Mutating a minibinder against a hydrogenase maturation protease

The binder covers a surface of helices and loops on a hydrogenase maturation protease from Chloroflexota. This surface includes a loop with two adjacent phenylalanines, a helical patch of alanine and leucine, and a methionine beside an aspartate.

Target sequence: MCETLIIGIGNPIRGDDALGWASVEALNAHDLPPYTRTLCVQQLTMDLVEEVAAAQRVFFIDARAAEPPGALHVEHITPDTCLETHLTHFFDPRTLLAAVQALYGHHPPATLFSINTTAFAYGAPISPPVQRALPELLCRVRHALRSKTPQEAQSGH

Starting binder sequence: MRASERVFFEEANRLVRKAREFVDRHGFDYKARLYRNANGELILALEIFRDGMMLFALLLQDGKIHAAFSPRDPEESRRLLMEFLREVER

The 90-residue binder faces the target mainly with four strands. All structures, and the effect of each mutation on the interface, are computed predictions rather than measurements. Each trial mutates the best binder so far, called the parent sequence.

1. His66Lys replaces a histidine on the binder's fourth strand that rests against target Leu83. By the model, the variant is far less likely to bind, and the parent sequence stays. No reliable bound arrangement emerges, possibly because a flexible, charged lysine cannot substitute for a compact ring against leucine.

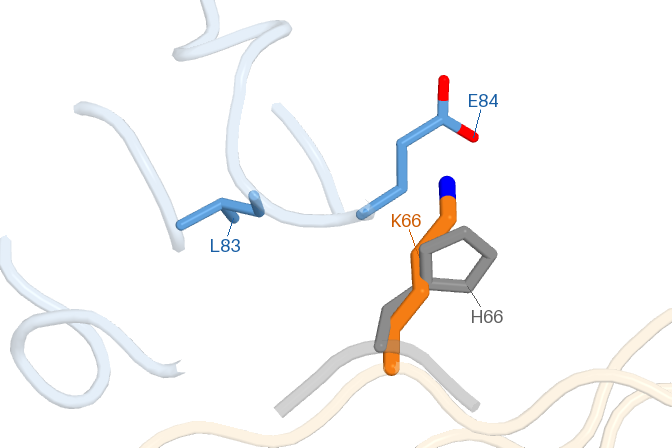
His66Lys is shown with the old side chain in gray, the new one in orange, and target Leu83 and Glu84 in blue. Only one of the repeated predictions is pictured each time, with dashes for its possible hydrogen bonds; the text goes by what most predictions agree on, which may be fewer bonds.

2. Glu47Leu changes a second-strand glutamate that touches target Met46 and hydrogen-bonds to its backbone, while lying near the like-charged target Asp47. The mutation is computed to be strongly unfavorable and is dropped. The binder can no longer be placed with confidence. Leucine removes the charge repulsion, but its side chain cannot hydrogen-bond, which suggests that the bond matters more.

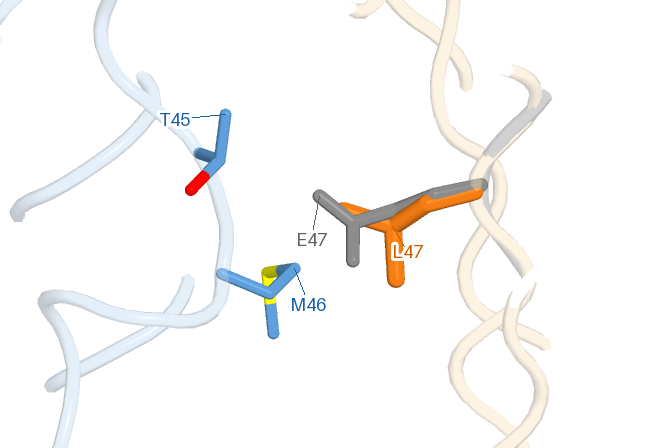
Glu47Leu is overlaid on the parent's pose beside target Thr45 and Met46.

3. Val7Arg + Gln61Met + Arg78Glu alters the binder's first helix, third strand and second helix, respectively. Val7 has no steady target contact, Gln61 grazes target Ala102, and Arg78 grazes target Thr88. The combination is computed to be favorable and becomes the parent sequence. Met61 now packs against target Ala102, while the other two positions gain no contacts. A nonpolar side chain plausibly suits this patch, although no single mutation can take the credit.

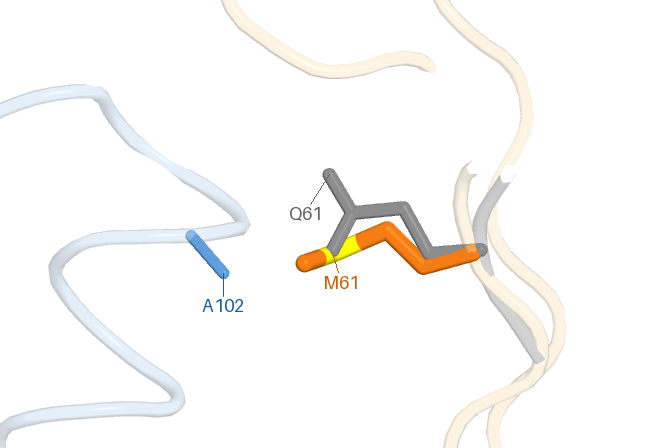
Gln61Met is shown with target Ala102.

4. Tyr35Trp + Met53Leu + Ala67Ile spans the first, third and fourth strands. Tyr35 leans on target Leu103, Met53 lies against target Gln42 and Gln43, and Ala67 skims target Leu87, Thr88 and His89. The model finds binding much less likely, so the set is discarded. With no dependable pose, the cause is unclear, though the bulkier residues at 35 or 67 might crowd the interface.

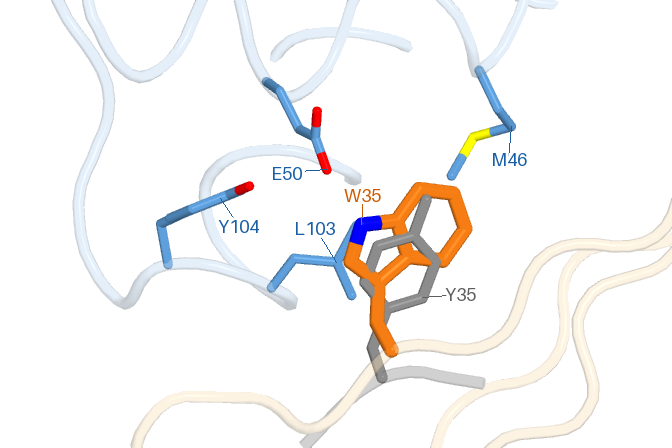
Tyr35Trp is shown among target Met46, Glu50, Leu103 and Tyr104.

5. Met53Phe changes only the third-strand methionine that meets target Gln42 and Gln43. This variant is more likely to bind, by the model, and is carried forward. Phe53 packs against target Gln43 alone, so added contacts do not explain the gain. A flat, less flexible side chain may simply settle better against the glutamine.

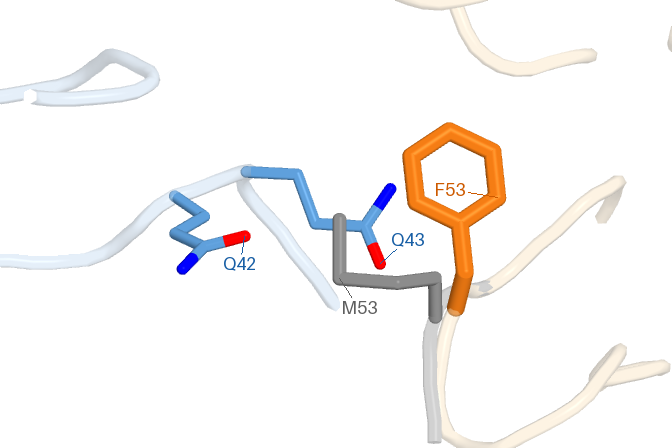
Met53Phe appears beside target Gln42 and Gln43.

6. Tyr35Met + Ala67His + Ala68Val replaces the tyrosine on target Leu103 and two fourth-strand alanines. Ala67 lightly touches target residues 87 to 89, and Ala68 sits against target His89 and Phe91. The computed effect is strongly unfavorable, leaving the parent sequence in place. The bound position becomes uncertain. Larger side chains may push the strand away from the target loop, but losing the tyrosine could also contribute.

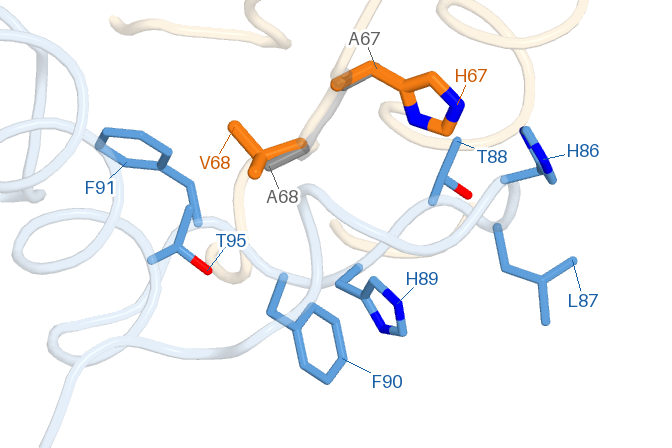
Ala67His + Ala68Val is overlaid on the parent's pose, near target residues His86 to Phe91 and Thr95.

7. Glu41Thr swaps a second-strand residue that has no consistent contact with the target. Predicted binding is about the same, and Glu41 stays. Threonine makes no steady contact either, which probably explains the indifference.

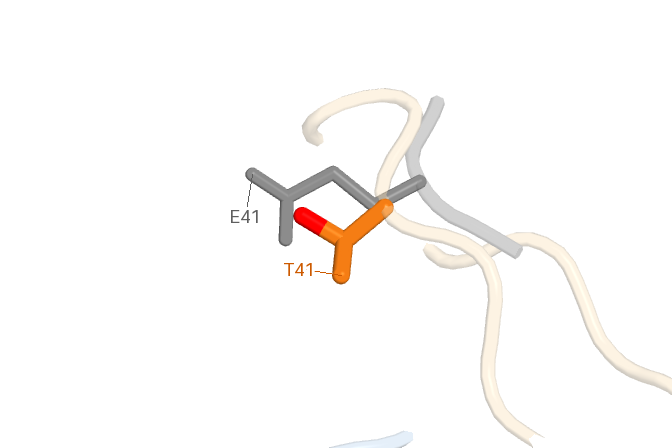
Glu41Thr is shown with no target residue close enough to draw.

8. Arg33Trp + Ala38Val + Glu47Ile changes two strands and a loop. First-strand Arg33 touches target Met46 and forms a salt bridge with target Asp47, loop residue Ala38 brushes target Leu103, Tyr104 and Gly105, and Glu47 bonds to the target Met46 backbone. Binding becomes far less likely in the model, and none of the mutations is kept. No trustworthy complex is predicted. Removing both a salt bridge and a hydrogen bond is a plausible cause, though the effects cannot be separated.

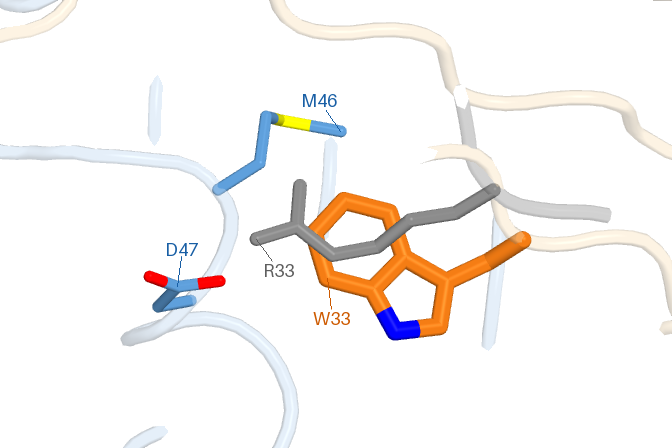
Arg33Trp is shown with target Met46 and Asp47.

9. Ala38Pro acts alone on the loop alanine that just reaches target Leu103, Tyr104 and Gly105. It is computed to be favorable and joins the parent sequence. Pro38 nestles against target Tyr104 and Gly105. Its ring probably supplies useful nonpolar surface and may also stiffen the loop in a suitable shape.

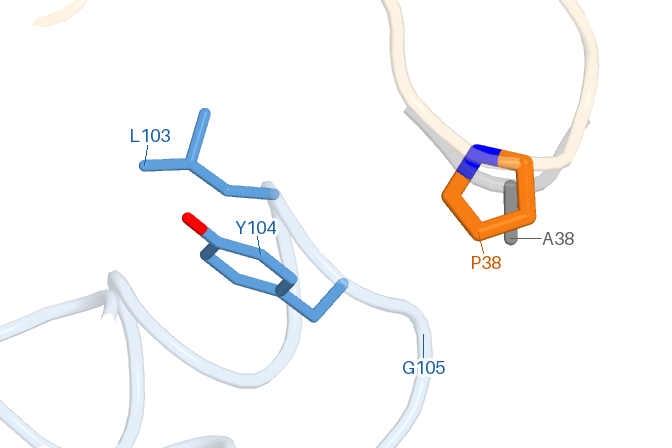
Ala38Pro appears next to target Leu103, Tyr104 and Gly105.

10. Pro71Phe replaces a proline in the loop after the fourth strand, where it contacts target Phe90 and Phe91. By the model, the variant is less likely to bind, so proline is retained. Phe71 keeps only the contact with target Phe90. The compact proline seems to fit this aromatic pair better than a larger ring does.

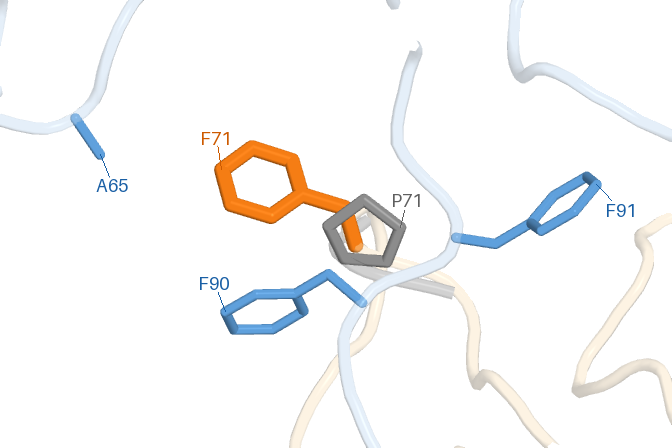
Pro71Phe is shown with target Ala65, Phe90 and Phe91.

11. Ile65Val shortens a fourth-strand side chain that has marginal contact with target Thr85. The change is computed to be neutral and is not adopted. Val65 has no steady target contact, suggesting that the original touch contributes little.

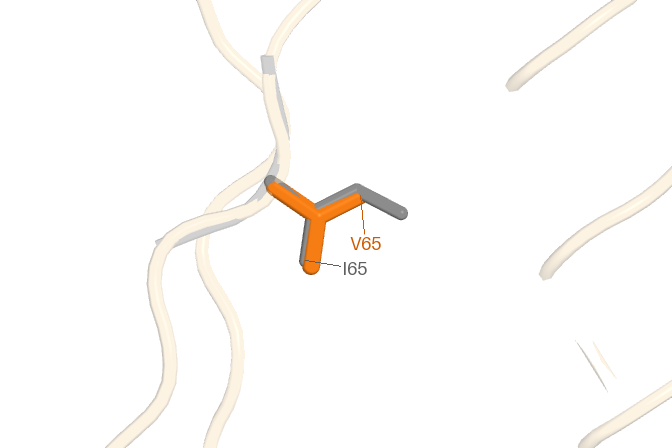
Ile65Val is shown without target residues, as none lies close enough.

12. Leu85Val trims a second-helix residue that only grazes target Thr88. The modelled likelihood of binding hardly moves, and the parent sequence stands. Valine gives up that faint contact, which appears to be dispensable.

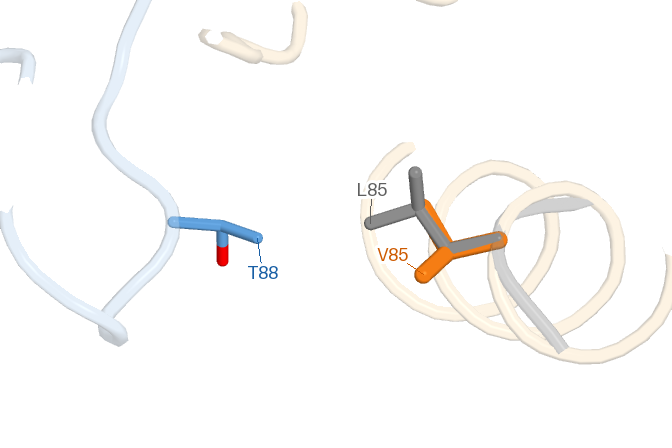
Leu85Val is shown with target Thr88.

13. Phe69Tyr adds a hydroxyl to a fourth-strand residue that packs against target Thr88, His89 and Phe90 and forms backbone-to-backbone hydrogen bonds with target His89 and Phe91. The variant is about as likely to bind, by the model, and Phe69 remains. Tyr69 preserves all these interactions, although binder Pro71 loses its contact with target Phe91. The shared ring and backbone probably do the work.

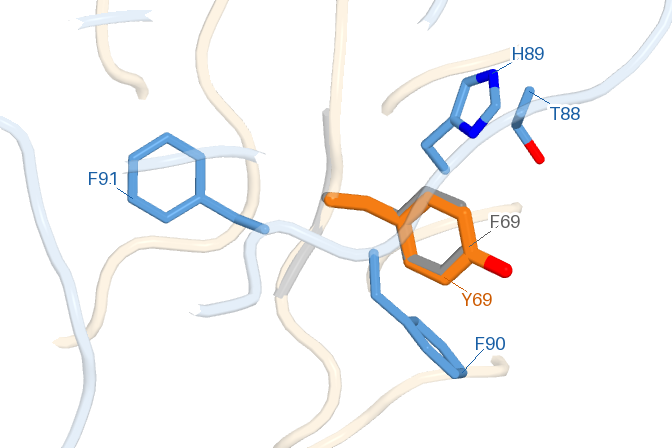
Phe69Tyr lies alongside target Thr88, His89, Phe90 and Phe91.

14. Glu47Ala cuts back the glutamate that touches and hydrogen-bonds to target Met46 near target Asp47. The model rates it strongly unfavorable, and it is set aside. Ala47 makes no steady target contact. Elsewhere, binder Asn37 loses its packing against target Leu103, as does binder Ala57 against target Phe91. Since both leucine and alanine fare badly here, the glutamate's hydrogen bond likely helps to seat the whole sheet.

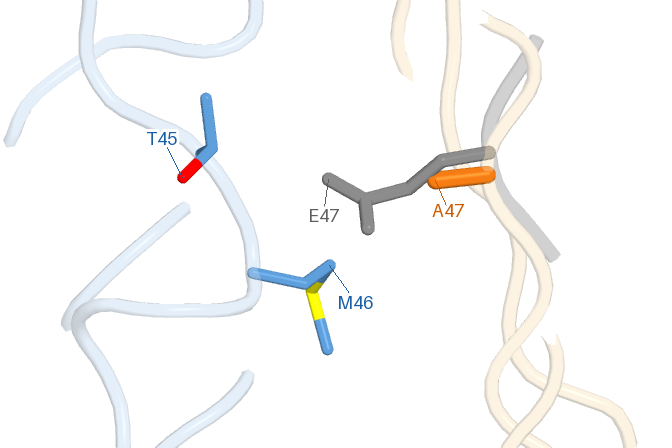
Glu47Ala is shown beside target Thr45 and Met46.

15. Arg33Ser + Phe69His + Ser70Ala changes the arginine that meets target Met46 and Asp47, the phenylalanine along target residues 88 to 91, and a loop serine that brushes target Gln43. This variant is much less likely to bind, by the model, and the parent sequence is unchanged. The binder shifts position, and Ser33 has no steady contact. His69 keeps the backbone bonds and its packing on target His89 and Phe90 but loses target Thr88, while Ala70 skims target Phe90. The lost salt bridge may contribute, but this trial does not isolate it.

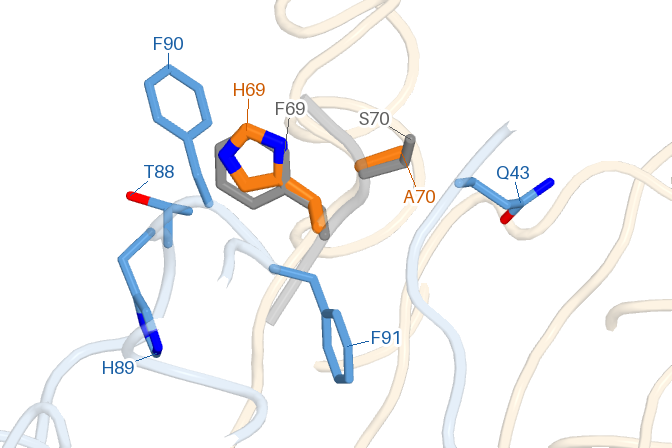
Phe69His + Ser70Ala is shown with target Gln43, Thr88, His89, Phe90 and Phe91.

The best design carries Val7Arg + Ala38Pro + Met53Phe + Gln61Met + Arg78Glu. Its interface is confidently predicted, and by the model it is far more likely to bind than the starting binder.

Final sequence: MRASERRFFEEANRLVRKAREFVDRHGFDYKARLYRNPNGELILALEIFRDGFMLFALLLMDGKIHAAFSPRDPEESERLLMEFLREVER

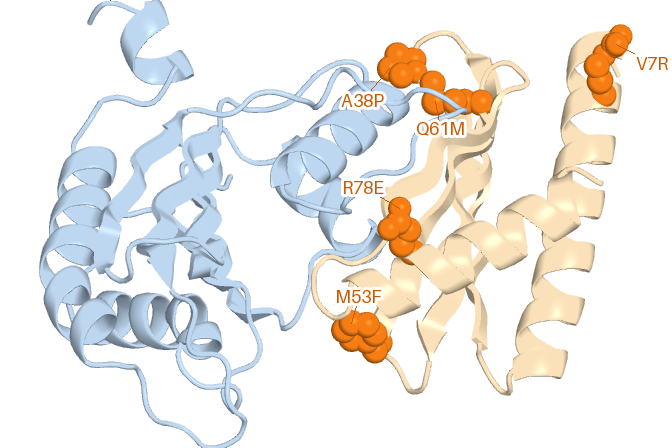
The final complex shows the target in pale blue and the binder in pale orange, with side chains that differ from the start as orange spheres.

Around target Met46 and Asp47, the predictions favor charged binder side chains: Lys31 and Arg33 for salt bridges, and Glu47 for its hydrogen bond to the target backbone, despite the neighboring negative charge. At target Gln43, they favor an aromatic Phe53, beside the backbone hydrogen bond made by binder Met54.

Along target residues 88 to 91, the favored binder pairs backbone with backbone at position 69, where phenylalanine or tyrosine serves, flanked by compact Ala68 and Pro71. Binder His66 holds target Leu83, and binder Arg72 forms salt bridges with target Asp17 and Asp62. The patch from target Ala99 to Gly105 takes mostly nonpolar packing from binder Tyr35, Pro38, Ile43, Leu59 and Met61, with the clearest evidence for the proline.

The predictions argue against leucine or alanine at binder position 47, lysine at 66 and phenylalanine at 71. Replacing binder Arg33 or Tyr35, or enlarging Ala67 or Ala68, also looks risky, although those mutations appear only in combinations. The substitutions tried at peripheral binder positions 41, 65 and 85 make little predicted difference.